# Designing a minibinder for a Herbaspirillum response regulatory domain

The target is a response regulatory domain-containing protein from Herbaspirillum.

Target sequence: MVQSQQLPRILIIDADLDAIETARFALWRSHLSCRIEWFDDAELANASLLTQALCQLRDQPTLILLDPRNFRGTEGYELLRTLCVYPQLAQIPLVLFTASPISSDFAAEQDNRIWYAAKPARPADYMELVTRCVQQRLKQPEMH

Starting binder sequence: SRNLPLSDEEDQRVHEAFMERREAKGLPELSDDELLEDFKAFLMAARALKLAGMTFEQVLAEMMK

All structures here are models, and every effect on binding comes from a calculation rather than an experiment.

## Where the two helices meet the target

What happens when R47E reverses a charge in the binder's second helix? The mutation is predicted to be strongly deleterious, so the starting design remains the parent sequence. R47 forms a salt bridge with the target's E21, though it also lies near the like-charged target residue R24. With glutamate, the candidate has no reliable binding pose, probably because attraction to E21 turns into repulsion.

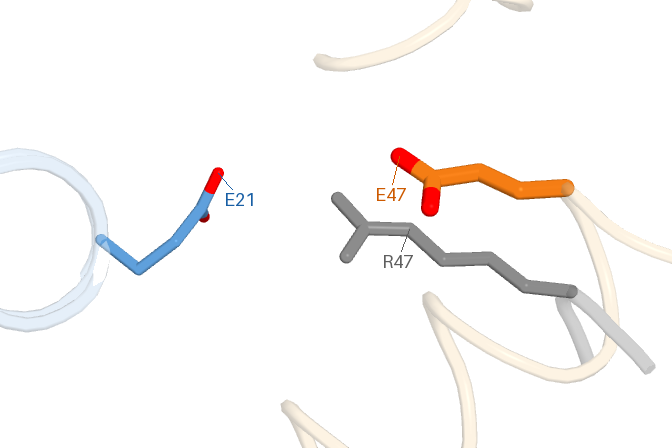
R47E beside the target's E21, with the old side chain in gray, the new one in orange and target residues in blue. Dashes in these pictures mark polar contacts in a single prediction; some don't hold up in repeat predictions, and the text doesn't count them.

How does H15F, in the first helix, fare? It is predicted to be highly beneficial and enters the parent sequence. Histidine and phenylalanine both rest against the target's F25, W28 and R29, so the gain likely comes from a less polar ring that better suits this aromatic patch. The binder's D11 also ends up near the target's E21, a like-charge pairing that does not cancel the benefit.

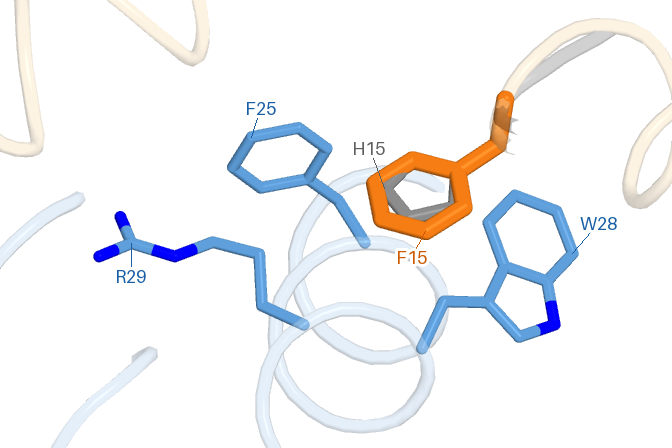
H15F with the target's F25, W28 and R29.

Can methionine stand in for leucine, as in L36M? This second-helix mutation is predicted to be very deleterious. L36 nestles among the target's T22, F25, P123 and M127, and methionine keeps all but P123. Elsewhere, the binder's R2 loses its salt bridge to the target's D40, and D11 moves away from E21. Branched leucine may fill this site better than a flexible, unbranched chain.

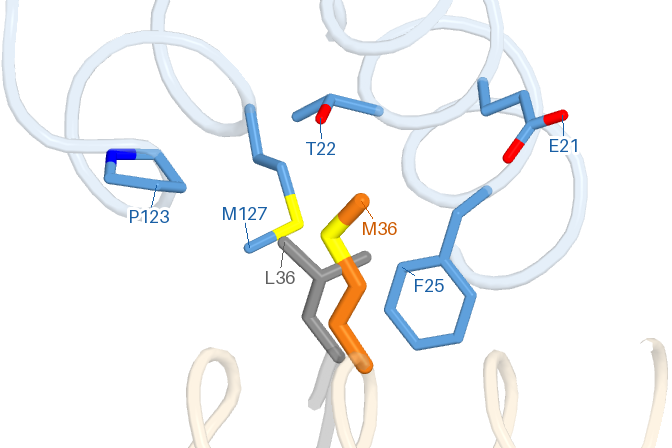
L36M with the target's E21, T22, F25, P123 and M127.

What about F39L, a turn further along? A large deleterious effect is predicted. The binder's F39 lies against the target's F25 and W28, and with leucine the model finds no dependable pose. Both side chains are hydrophobic, which suggests that the ring's size or flat face matters.

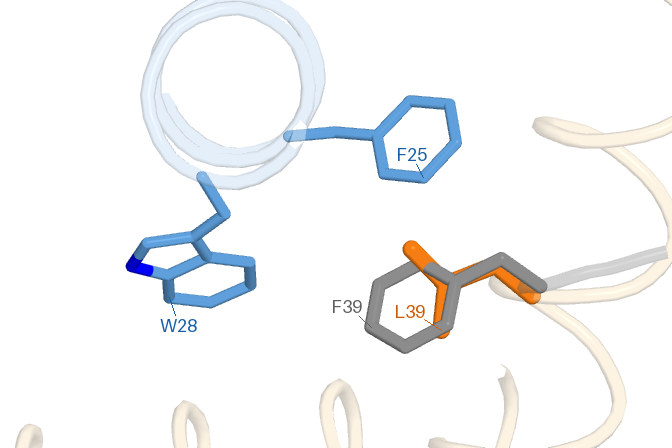
F39L with the target's F25 and W28.

Does the same exchange go differently in the first helix, with F15L? It too is predicted to be strongly deleterious. Leucine still touches the target's F25 and W28 but no longer R29. The binder's F39 also loses the target's W28, and D11 again leaves E21. The ring at position 15 may both cover the patch and help seat its neighbour.

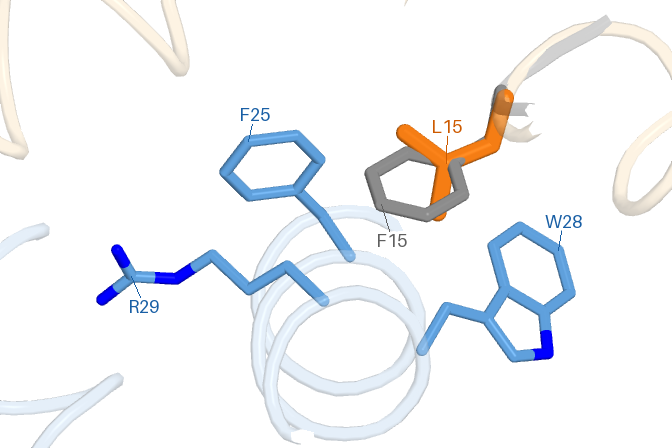
F15L with the target's F25, W28 and R29.

What does a large ring do nearby, in D11W? The candidate's mutation is predicted to be severely deleterious. The binder's D11 sits near the target's E21 but forms a salt bridge with R24, and tryptophan leaves the complex without a trustworthy pose. Losing the bridge, adding bulk or both could be responsible.

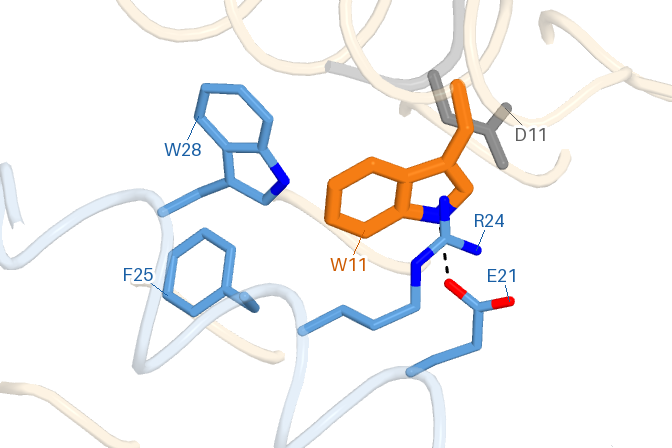
D11W with the target's E21, R24, F25 and W28.

## Around the target's W28 and R122

How does Q12K change the picture, one residue along the first helix? The mutation is predicted to be beneficial, and the parent sequence now carries it along with H15F. Glutamine and lysine both lean on the target's W28. A lysine can lay its long chain and positive charge over an aromatic ring, but the unchanged contacts do not establish why this candidate improves.

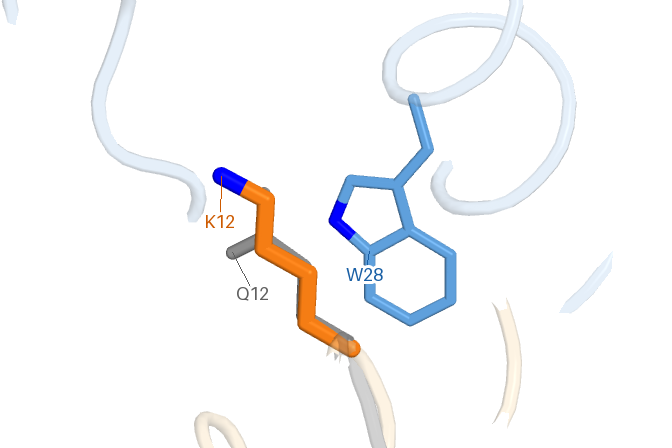
Q12K with the target's W28.

What follows from lengthening an acid in the second helix with D33E? The change is predicted to be neutral and is not kept. D33 forms a salt bridge with the target's R122, hydrogen-bonds to the backbone of A124 and rests against that residue. Glutamate gives these up and only grazes the target's P123 and M127. Such polar contacts may add little overall, since water competes for them.

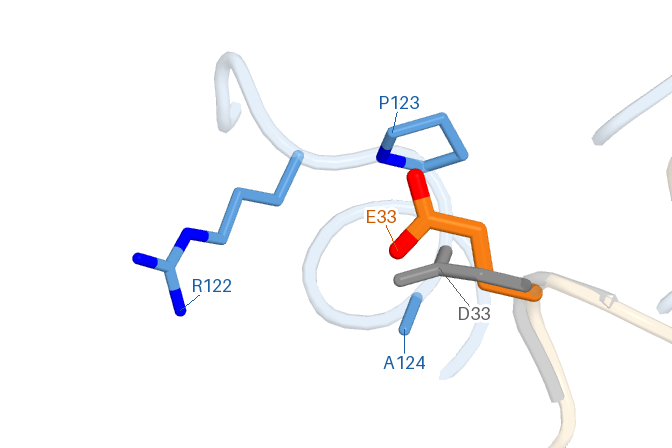
D33E with the target's R122, P123 and A124.

How does a polar side chain do at binder position 15, with F15Q? The prediction is strongly deleterious. Where phenylalanine covers the target's F25, W28 and R29, glutamine yields no credible pose. Taken with histidine and leucine, this suggests the site prefers a side chain that is both aromatic and nonpolar.

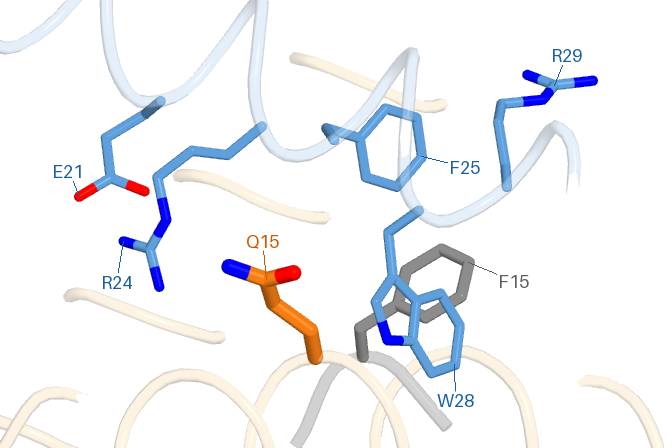
F15Q with the target's E21, R24, F25, W28 and R29.

And if the second helix's ring grows, as in F39W? This mutation is predicted to be neutral, so the parent sequence keeps phenylalanine. Tryptophan preserves the packing against the target's F25 and W28, while the binder's L35 loses touch with the target's R29. Either ring seems to serve, with no reward for extra size.

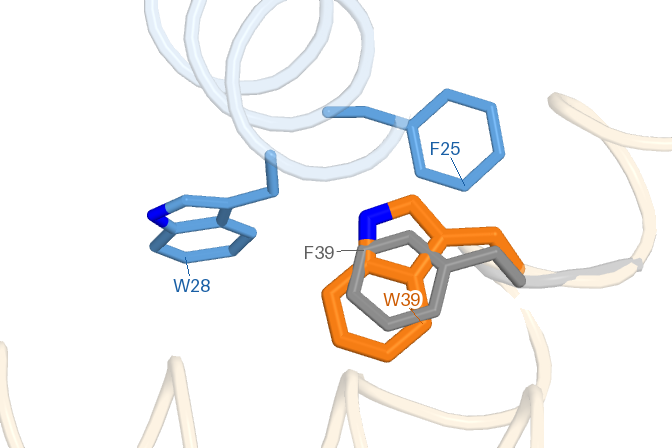
F39W with the target's F25 and W28.

## The target's W38 strand and the neighbouring helix

What does R2I do in the binder's N-terminal loop? It is predicted to be deleterious. In the current parent sequence, R2 lies against the target's W38 and hydrogen-bonds to its backbone. Isoleucine only brushes the target's L17 and D40, and the binder's L35 again loses the target's R29. A short, nonpolar side chain apparently cannot replace arginine's reach and hydrogen bonding.

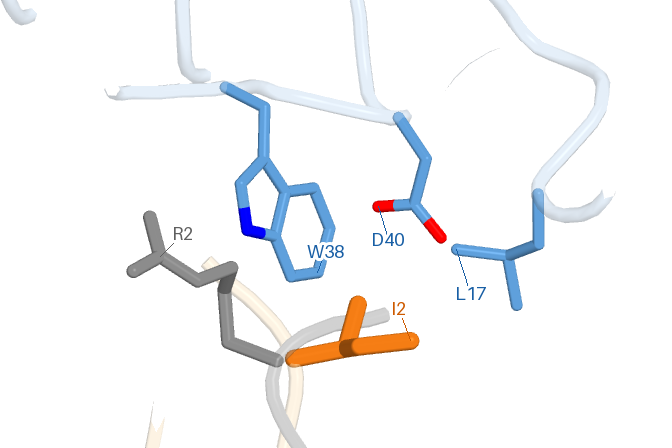
R2I with the target's L17, W38 and D40.

How does the first helix take D8F? This mutation is predicted to be highly deleterious. D8 makes a salt bridge with the target's R24, and both hydrogen-bonds to and rests against the target's W38. Phenylalanine can make neither polar interaction and needs more room, which may be why no convincing pose emerges.

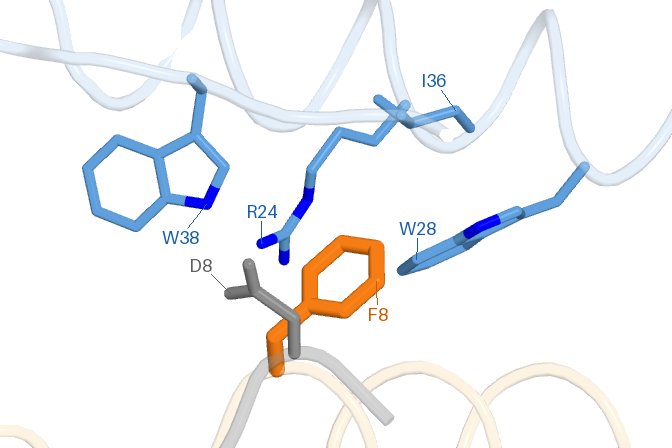
D8F with the target's R24, W28, I36 and W38.

Does F39L behave differently now that the parent sequence contains K12? Once more it is predicted to be strongly deleterious. This candidate does have a pose, in which leucine touches the target's F25 but misses W28. Phenylalanine and tryptophan reach both, so spanning the pair is probably this position's job.

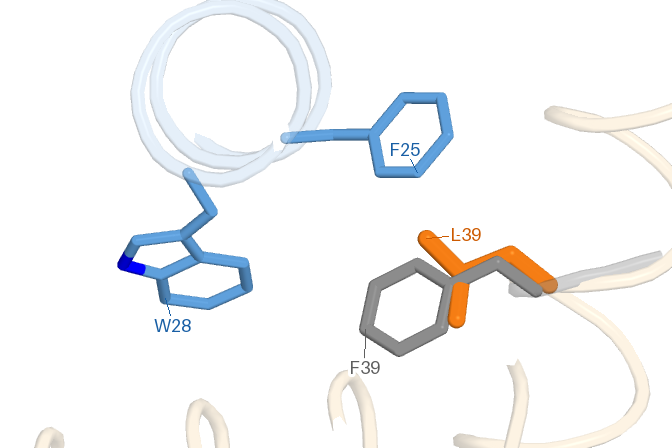
F39L, in the binder carrying K12, with the target's F25 and W28.

## The later part of helix 2 and the binder's N-terminal region

What comes of A48R in the second helix? It is predicted to be beneficial and joins H15F and Q12K in the parent sequence. Neither alanine nor arginine makes lasting contact with the target, although the binder's distant S1 gains a backbone hydrogen bond to the target's D40. The effect may be indirect, and the local contacts do not explain it.

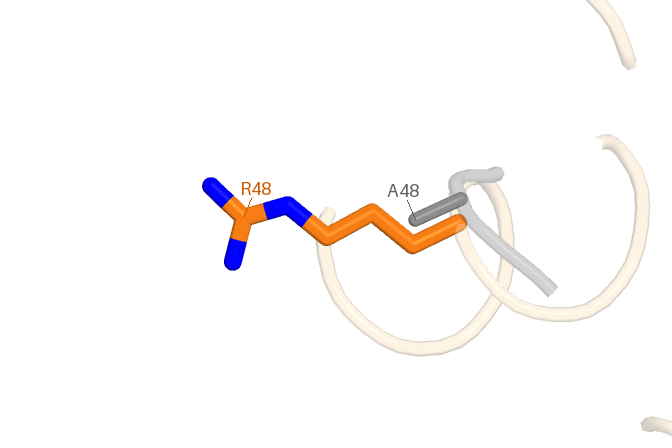
A48R, with no target residue close enough to be drawn.

How does a short amide compare with lysine, in K12N? A deleterious effect is predicted. Asparagine stays against the target's W28 and even adds a hydrogen bond to it. However, the binder's S1 loses its bond to the target's D40, and R2 loses its bond to the target's W38 backbone. Compared with lysine or glutamine, the shorter chain may force a shift that unsettles the loop.

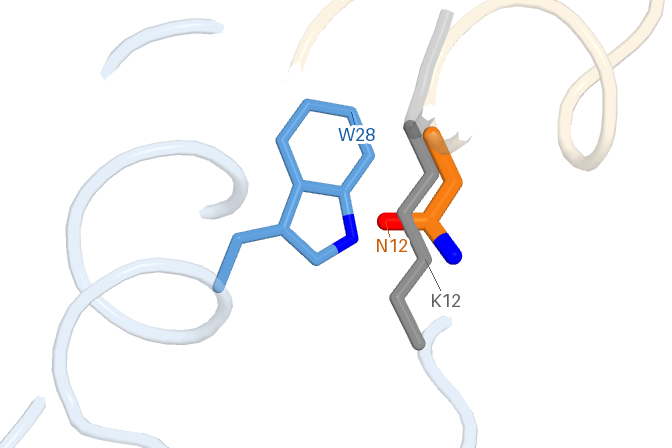
K12N with the target's W28.

What if the binder begins with arginine, through S1R? The mutation is predicted to be neutral and is left out. Position 1 trades its backbone hydrogen bond to the target's D40 for packing against W38. Meanwhile, the binder's R2 releases the W38 backbone, touches the target's L17 and forms a salt bridge with D40. The loop seems to have alternative arrangements of similar merit.

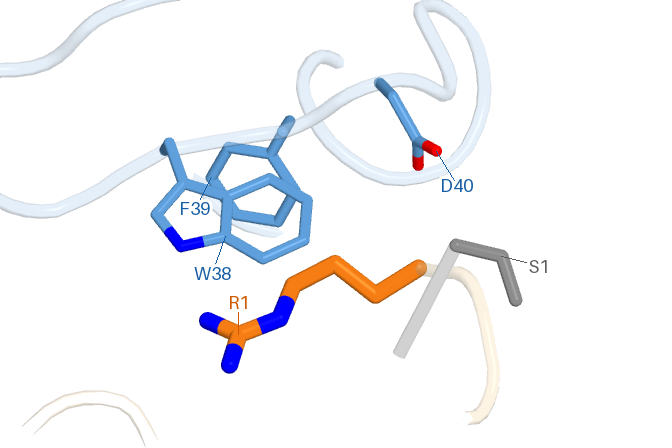
S1R with the target's W38, F39 and D40.

What does restoring glutamine with K12Q do? This reversal is predicted to be neutral, and the parent sequence retains lysine. Both side chains lie against the target's W28. Lysine's earlier advantage does not reappear with R48 present, so it is either dependent on context or less secure than it first looked.

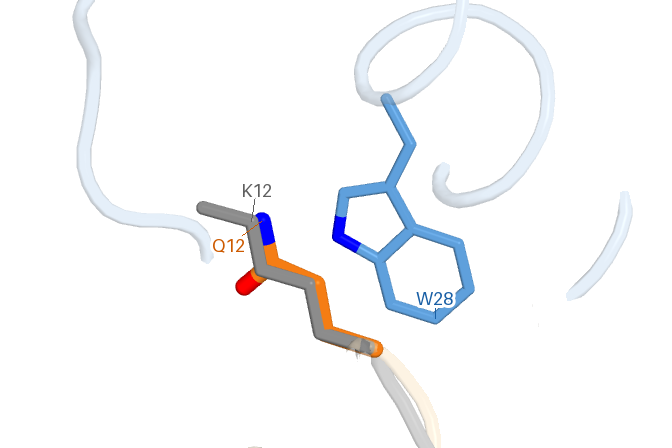
K12Q with the target's W28.

## What this target wants from a binder

The best design carries H15F, Q12K and A48R. It has a confidently modelled interface and is predicted to bind far better than the start, with H15F providing the largest step.

Final binder sequence: SRNLPLSDEEDKRVFEAFMERREAKGLPELSDDELLEDFKAFLMAARRLKLAGMTFEQVLAEMMK

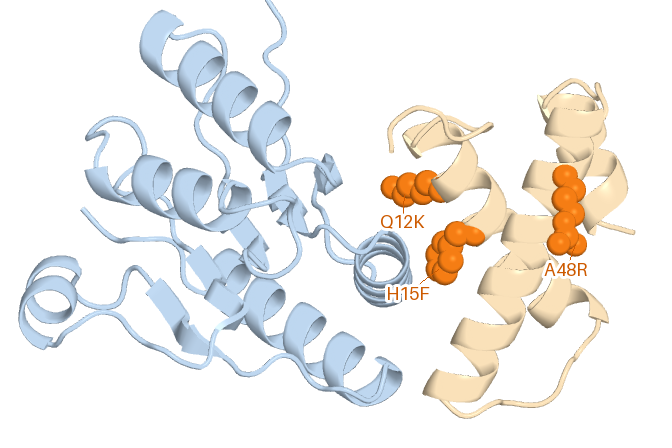
The final complex, with the target in pale blue, the binder in pale orange and side chains that differ from the start as orange spheres.

The predictions favor aromatic cover for the target's F25 and W28: phenylalanine at binder position 15, which also reaches the target's R29, and phenylalanine or tryptophan at 39. Beside them, leucine is preferred to methionine at 36, against the target's T22, F25 and M127. Position 12 does best with a long side chain, lysine or glutamine, on the target's W28.

Around this core, they favor matched charges: the binder's D8 and D11 facing the target's R24, and its R47 facing the target's E21. Arginine suits binder position 2, by the target's W38, and helps at 48 for unclear reasons. Positions 1 and 33 tolerate the alternatives tried. The binder's D32 and K40 pair with the target's R29 and D18, but their importance is untested.

The predictions argue against replacing the ring at 15 with leucine or glutamine, or the ring at 39 with leucine. They also disfavor bulky aromatics at 8 or 11, an acid at 47, isoleucine at 2 and asparagine at 12, even though that asparagine adds a hydrogen bond.